# Side-chain replacements in a minibinder against ribosome-binding factor A

A loop phenylalanine, flanked by glycine and isoleucine, was the most distinctive residue of this site on bacterial ribosome-binding factor A. Around it lay a second aromatic loop and helices bearing both hydrophobic and charged side chains.

Target sequence: MRFKRSEKVGDLIREEVSQILIRELKDPRIGFITITRVAVSDDLRAAKIYYSVFGGEREKEESFKGLESAKGYIKRELGRRVRLKYMPDITFVFDDSLEYSSHIEELLRGIKEKDGDG

Starting minibinder, 87 residues: SLEKEVLEALPPDFLEYSNFEASARFLSDETLEMMLELLKVIRKVRKESPDQSPFNKKQIKLAKENIKLTKKIIKERKAEKKKKGGQ

Structure prediction before any mutation:
Amino acid sequence: MRFKRSEKVGDLIREEVSQILIRELKDPRIGFITITRVAVSDDLRAAKIYYSVFGGEREKEESFKGLESAKGYIKRELGRRVRLKYMPDITFVFDDSLEYSSHIEELLRGIKEKDGDG
Amino acid sequence: SLEKEVLEALPPDFLEYSNFEASARFLSDETLEMMLELLKVIRKVRKESPDQSPFNKKQIKLAKENIKLTKKIIKERKAEKKKKGGQ
């Protein structure tokens, strides 16, 4: 069917993890992360949480460290918010398919070049 | 326009980090400069929007506040470098 339980759980996890990152975490390394999608296994035992980072390589490396350090907290908060029978094993995966930071940087550079001639 | 494309590339809640200042203070100098330019574009596009909903007005307010914070951090870093450089 079009709305598998794993896909519905994935959408819910994406929303709740995003809120945890924005509202709950104090680690400054996790500042400007976007959760792009969540892939949940059909048995609901594993979840890959795809993310992107605003900034360069330094911010990317530090964000991963921050996410891994906070994984236990994130799992506990997800358990409270999503109320699953089993809490899936969580893996954070950098999403390089969107080139989010590079795209924004390129757009900003284009804007600056136009304004610089004025 | 390029400015509208910047806004479309961002999550709608990008400005809503409750810990914005701490996370901004963690950024490299280069990324912090890019954040300042990004925030200015967000403010401009949203102020120029014909739709001035409460959500849009809140986003403009957040952008203004975060611009001030980002400029403050940049100014502090420049002052610290001058102090250590002796000039």

All structures and binding effects described here came from computation, and none from measurement.

In the starting model, the binder's Y17, F20, S23, L27 and M35 gathered around that phenylalanine, target F32. The binder's third helix covered target F54, and its first helix lay against target L107 and I111. Each trial made one replacement in the baseline, the best design up to that point.

## 1. S18→R

When S18→R was introduced into the baseline, predicted binding was essentially unchanged. The binder's loop serine had hydrogen-bonded to the backbone of target I22, and their main chains had also been bonded. Arginine gave up this arrangement and lay against target R23, while binder M34 lost target L108. The new contact may have offset the losses, but the baseline kept serine.

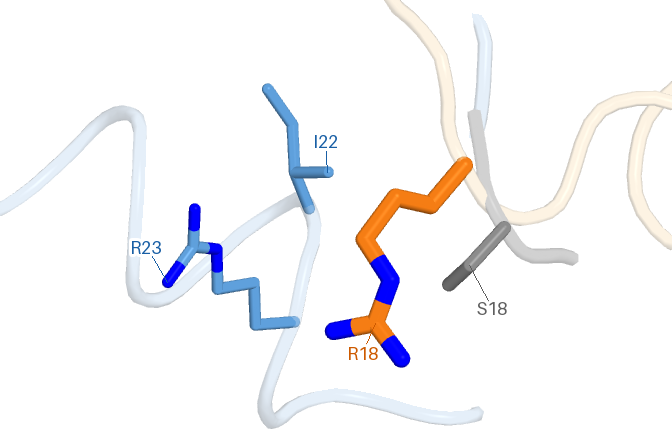
S18→R near target I22 and R23, with the old side chain in gray, the new one in orange and target residues in blue. These views use one predicted model apiece and draw its polar contacts as dashes; the description keeps to bonds found in a majority of the models.

## 2. L27→Y

In a word, the prediction for L27→Y was worse. The binder's loop leucine had rested against target F32 and E59. Tyrosine kept both and added a hydrogen bond to the F32 backbone, but binder S23 lost its contact with F32. The larger ring may have crowded its neighbours, at a cost the new bond did not repay. Leucine stayed.

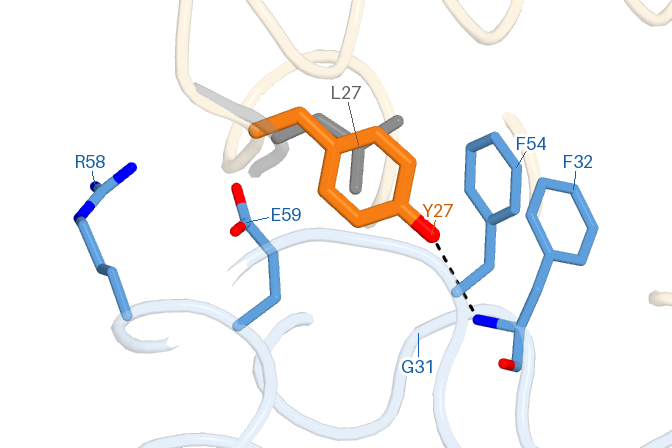
L27→Y with target G31, F32, F54, R58 and E59.

## 3. V41→F

The thing to know about V41→F was that it weakened the modelled interaction. Valine, in the binder's third helix, had touched target I111, and phenylalanine reached L108 as well. Binder L38 also gained L108, but binder E3 lost I111 and M34 lost L108. The ring seemed to rearrange the packing along this target helix without improving the fit, and it was dropped.

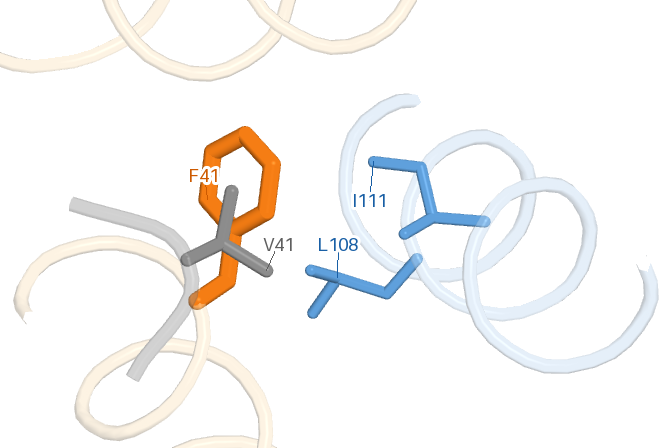
V41→F beside target L108 and I111.

## 4. V6→A

The V6→A variant was predicted to keep the affinity of the baseline. Alanine, in the binder's first helix, still met target L107 as valine had, and binder L38 picked up target I104. A single methyl group appeared sufficient at this hydrophobic contact. With no advantage to the change, valine remained.

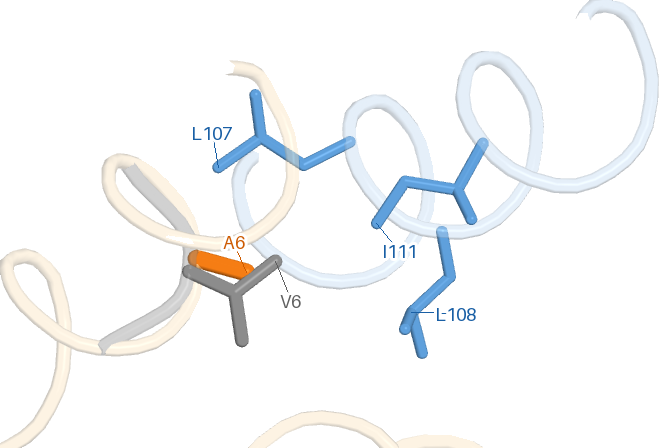
V6→A facing target L107, L108 and I111.

## 5. E48→S

Introducing E48→S left computed binding about where it had been. Neither glutamate nor serine at this position in the binder's third helix made a lasting contact with the target, which probably explained why removing the charge mattered so little. The baseline was unchanged.

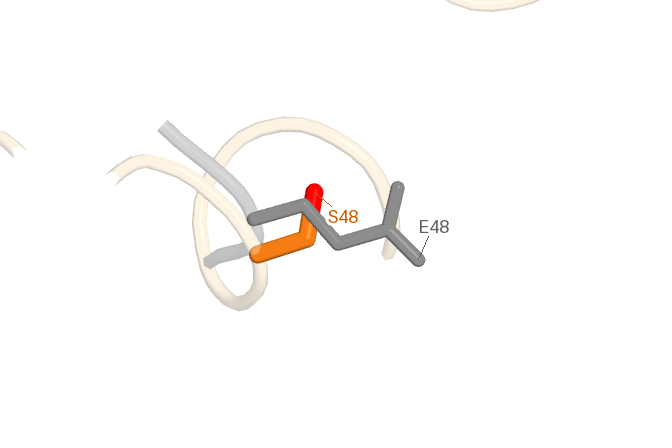
E48→S, with no target residue near enough to be drawn.

## 6. M35→W

Summed up briefly, M35→W was worse for predicted binding. Methionine in the binder's third helix had bridged target F32 and F54, and tryptophan did too. Elsewhere, binder S23 gained a hydrogen bond to the target G31 backbone and binder L38 reached target I104. However, binder P11 lost target T34, binder M34 lost target L108, and the main-chain bond between binder S18 and target I22 disappeared. These scattered shifts suggested that a rigid indole fitted less easily than flexible methionine, which was retained.

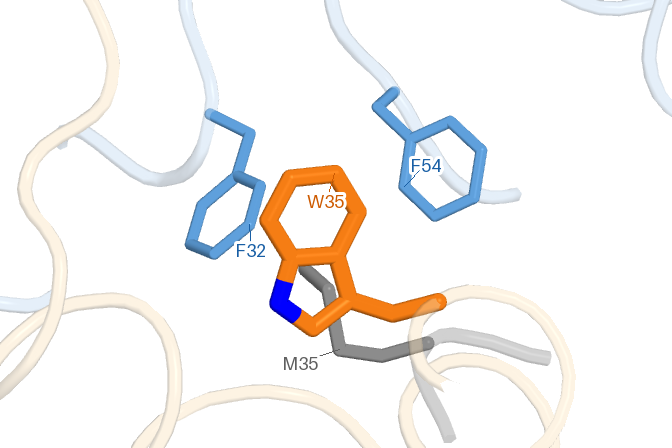
M35→W next to target F32 and F54.

## 7. E16→W

The main finding for E16→W was that it left the predicted interaction much as it was. The binder's loop glutamate had formed a salt bridge with target R23. Tryptophan found no consistent partner, and binder M34 lost target L108. The bridge apparently contributed little, as is common for ion pairs that compete with water. Tryptophan was not adopted.

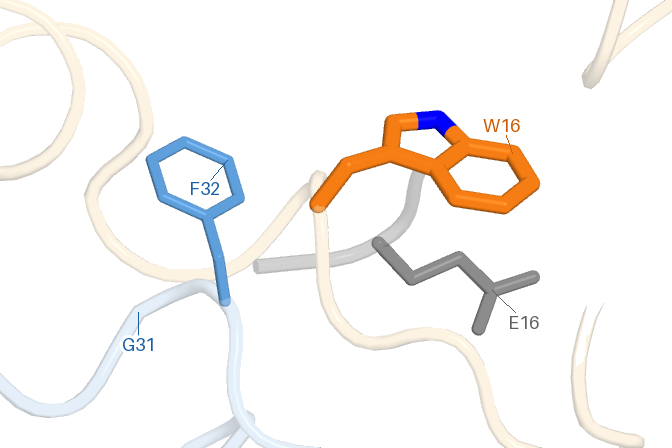
E16→W with target G31 and F32, the old binder superimposed on the new model.

## 8. L38→A

The L38→A variant was expected to match the baseline's affinity. Leucine in the binder's third helix had leaned on target F54, whereas alanine only grazed F54 and L108. Binder S23 gained a contact with target P28. Leucine's bulk seemed dispensable, but removing it brought no clear benefit in this design, so the baseline stood.

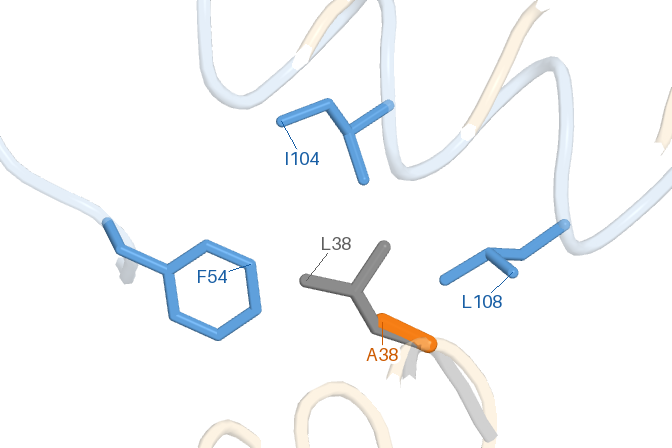
L38→A among target F54, I104 and L108.

## 9. E16→D

With E16→D in the baseline, modelled binding hardly changed. Aspartate preserved the charge on a shorter side chain, but it lost the salt bridge to target R23 and merely brushed target I22. Together with the tryptophan result, this suggested that the binder did not depend on that ion pair. Glutamate stayed.

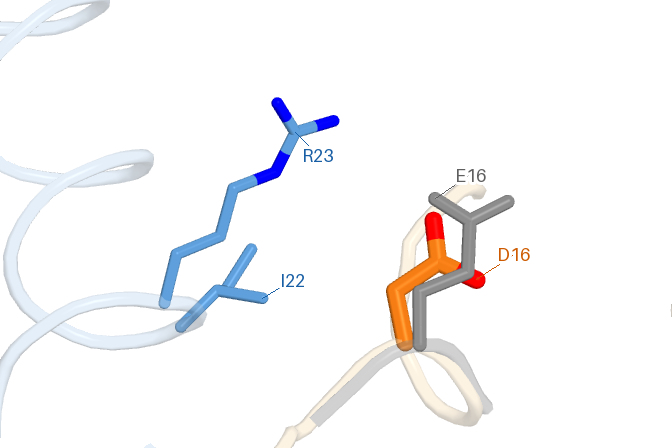
E16→D near target I22 and R23.

## 10. S23→K

The one-word prediction for S23→K was better. Serine in the binder's second helix had hydrogen-bonded to the backbone of target P28 and touched target G31 and F32. Lysine bonded to the target I30 backbone instead and still lay against F32. Binder D13 gained a hydrogen bond to target Q19, while binder L10 lost target I104 and binder Y17 lost G31.

Lysine plausibly suited this loop because its hydrocarbon stem could cover an aromatic ring while its amine reached backbone carbonyls. The variant became the baseline.

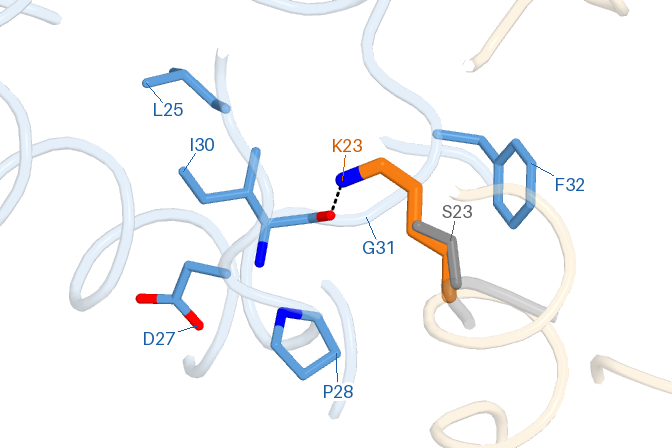
S23→K beside the target loop containing D27, P28, I30, G31 and F32.

## 11. Y17→Q

The point about Y17→Q was that it had little effect on the computed interaction. The binder's loop tyrosine had contacted target L21, I22 and F32 and hydrogen-bonded to the target I33 backbone. Glutamine kept only I22 and F32, and binder K23 lost its bond to target I30. Binder D13 exchanged target Q19 and I22 for a salt bridge with target R23. The contacts did not readily explain why these losses cost so little. Tyrosine was kept.

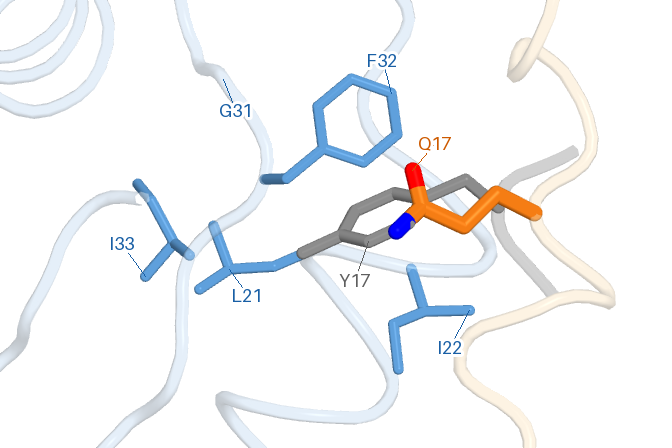
Y17→Q with target L21, I22, G31, F32 and I33.

## 12. L2→I

The L2→I variant was predicted to hold roughly the baseline's affinity. Near the start of the binder's first helix, leucine had touched target G110 and I111, and isoleucine shifted to L107 and I111. Binder A9 gained target I104, and binder D13 lost its bond to target Q19. Either isomer seemed able to cover this hydrophobic stretch, and leucine remained.

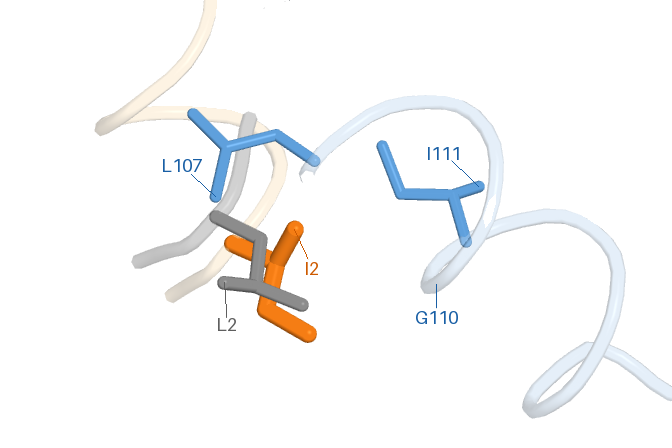
L2→I against target L107, G110 and I111.

## 13. F26→W

When F26→W was introduced, expected binding stayed about level. Phenylalanine in the binder's second helix had rested on target P28, R29 and E62, with its backbone hydrogen-bonded to target R58. Tryptophan reproduced all of this. The site evidently had room for a larger ring but offered it nothing new, so the baseline kept phenylalanine.

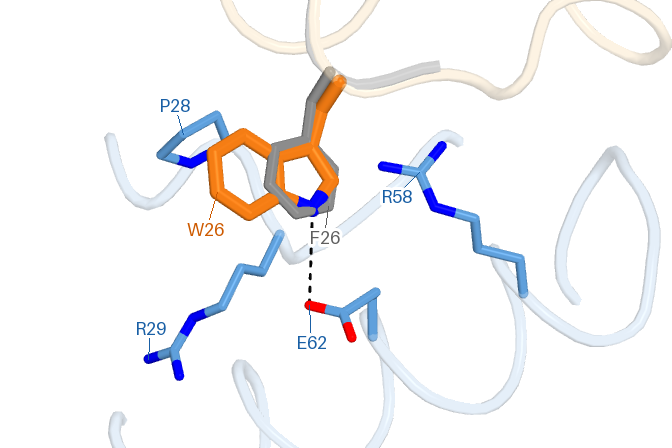
F26→W with target P28, R29, R58 and E62.

## 14. L38→A

For L38→A, now made in the baseline carrying K23, the prediction came out better. Alanine again traded leucine's contact with target F54 for a slight touch on F54 and L108. This time binder V6 reached L108, binder L10 reached F54, and the backbone of binder A9 hydrogen-bonded to target Y100. Binder D13 lost its bond to target Q19.

The smaller side chain may have let the first helix and the following loop settle closer. Because the same replacement had been neutral in trial 8, the benefit appeared to depend on K23, though the contacts did not show how. A38 joined K23 in the baseline.

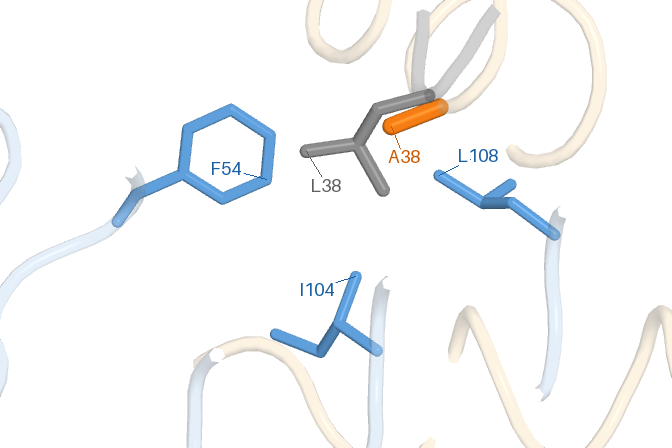
L38→A in the K23 background, with target F54, I104 and L108.

## 15. F26→L

The thing to note about F26→L was that it left the predicted interaction roughly intact. Leucine kept target P28 and R29 and the backbone bond to target R58, but lost the ring's packing against R58 and E62. Binder S18 also lost its hydrogen bonds to target I22, and binder N19 stopped lying against target K26. The remaining contacts apparently sufficed in this baseline, but leucine was not carried forward.

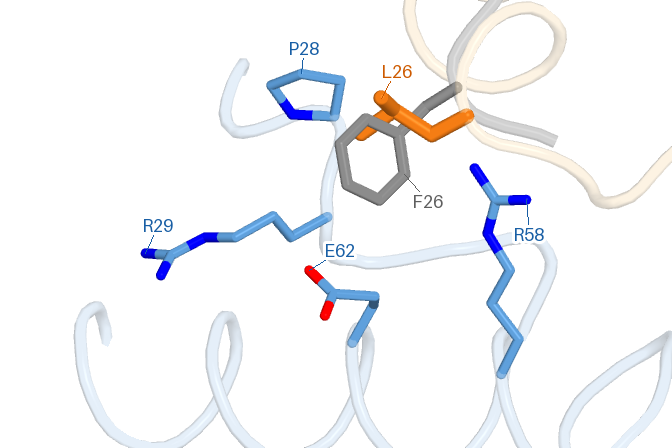
F26→L near target P28, R29, R58 and E62.

## 16. F26→Y

The F26→Y variant retained about the same computed affinity. Tyrosine kept target P28, R29 and E62 and the backbone bond to target R58, though it no longer lay against R58. It also added a hydrogen bond to E62. Such a bond largely replaces bonds to water, which may be why it brought no clear gain. Phenylalanine stayed.

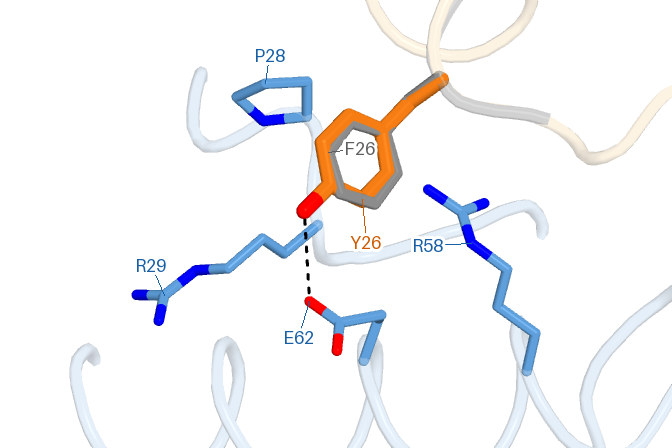
F26→Y with target P28, R29, R58 and E62.

## 17. D13→G

Once D13→G was introduced, predicted binding improved. The binder's loop aspartate had lain against target I22, which glycine scarcely reached. The gains appeared next door, where binder P11 met target F32 and I33 and binder P12 met target T34. Binder S18 lost a hydrogen bond to the I22 backbone. Removing the side chain, or freeing the backbone, probably let the proline pair settle onto the target strand. G13 entered the baseline alongside K23 and A38.

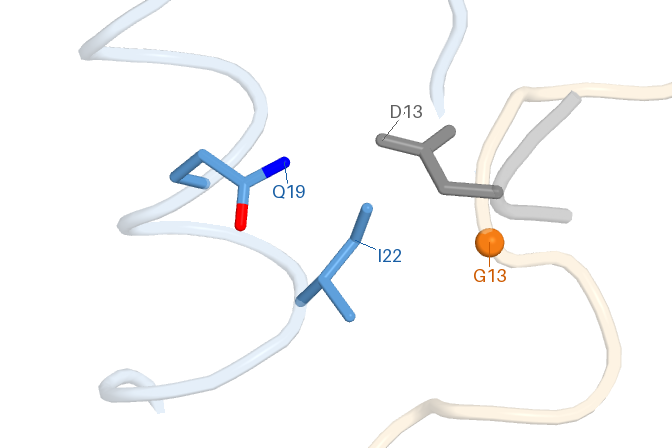
D13→G beside target Q19 and I22.

## 18. F26→L

In the baseline carrying G13, the word for F26→L was worse, as modelled. Leucine again kept target P28, R29 and the backbone bond to R58 while giving up packing against R58 and E62. Now binder P11 and P12 also lost their contacts with target F32, I33 and T34. The ring may have helped hold the binder in the position those contacts required. That would fit the neutral result of trial 15, when they had not yet formed. Phenylalanine was retained.

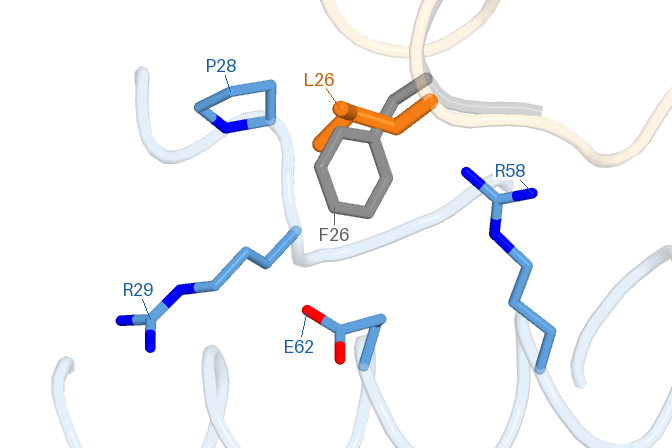
F26→L in the G13 background, with target P28, R29, R58 and E62.

## 19. G13→F

The key point about G13→F was that it weakened the predicted interaction. Phenylalanine restored a fuller contact with target I22, and binder S18 regained its hydrogen bond to the I22 backbone. However, binder P11 and P12 lost target F32, I33 and T34. The pattern resembled that of aspartate, suggesting that either side chain, charged or hydrophobic, kept the prolines from seating. Glycine stayed.

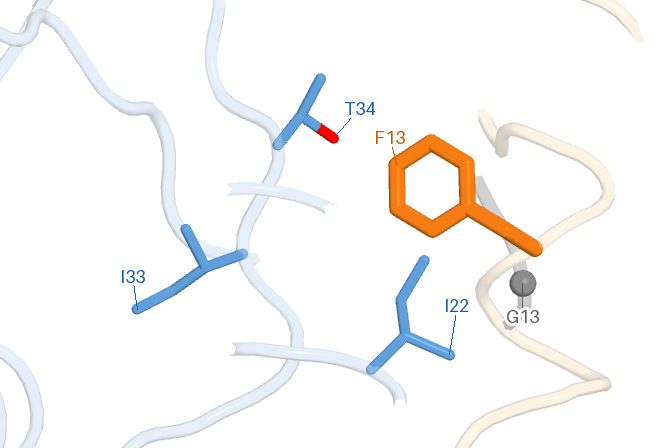
G13→F near target I22, I33 and T34.

## The resulting design

The best design carried D13→G + S23→K + L38→A. It was predicted to bind far better than the starting design, and its interface was modelled with confidence.

Final sequence: SLEKEVLEALPPGFLEYSNFEAKARFLSDETLEMMLEALKVIRKVRKESPDQSPFNKKQIKLAKENIKLTKKIIKERKAEKKKKGGQ

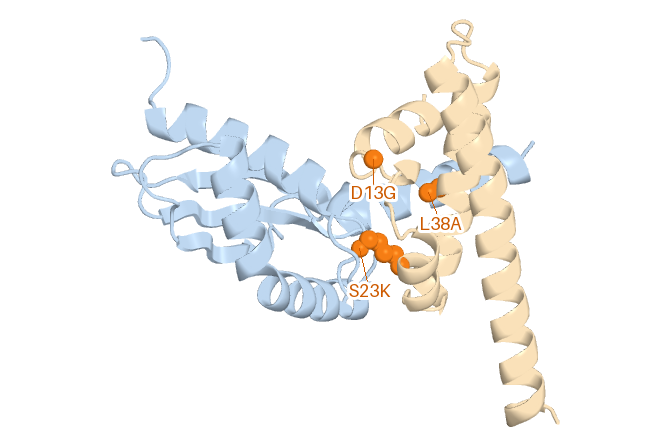
The whole final complex, with the target in pale blue, the binder in pale orange and the side chains that differ from the start as orange spheres.

## What the predictions favored

The modelled interface centred on target F32 and F54. Binder P11, F14, Y17, F20, K23, L27 and M35 surrounded F32, while binder L10, F14, T31, M34, M35 and A38 covered F54. Binder L2, V6 and V41 met the hydrophobic face of the target helix bearing L107, L108 and I111. Binder S28 and T31 hydrogen-bonded to target E59, although neither was varied.

The predictions favored lysine at binder position 23, lying along target F32 and bonding to the backbone of target D27 and I30. They favored glycine at 13 and, with K23 present, alanine at 38, both apparently making room for neighbours to reach the target. At 26 they favored an aromatic ring over target P28 and R29. Tyrosine and tryptophan matched phenylalanine when tried, whereas leucine fell behind once G13 was in place.

Modest replacements at binder positions 2 and 6 were tolerated, as were those tried at 16, 17, 18 and 48, and the salt bridge to target R23 appeared dispensable. The choices to avoid were aspartate or phenylalanine at 13 and bulky aromatics in place of binder L27, M35 or V41. Each of those aromatics kept or added local contacts while displacing others, so the predictions favored side chains that let the rest of the binder fit.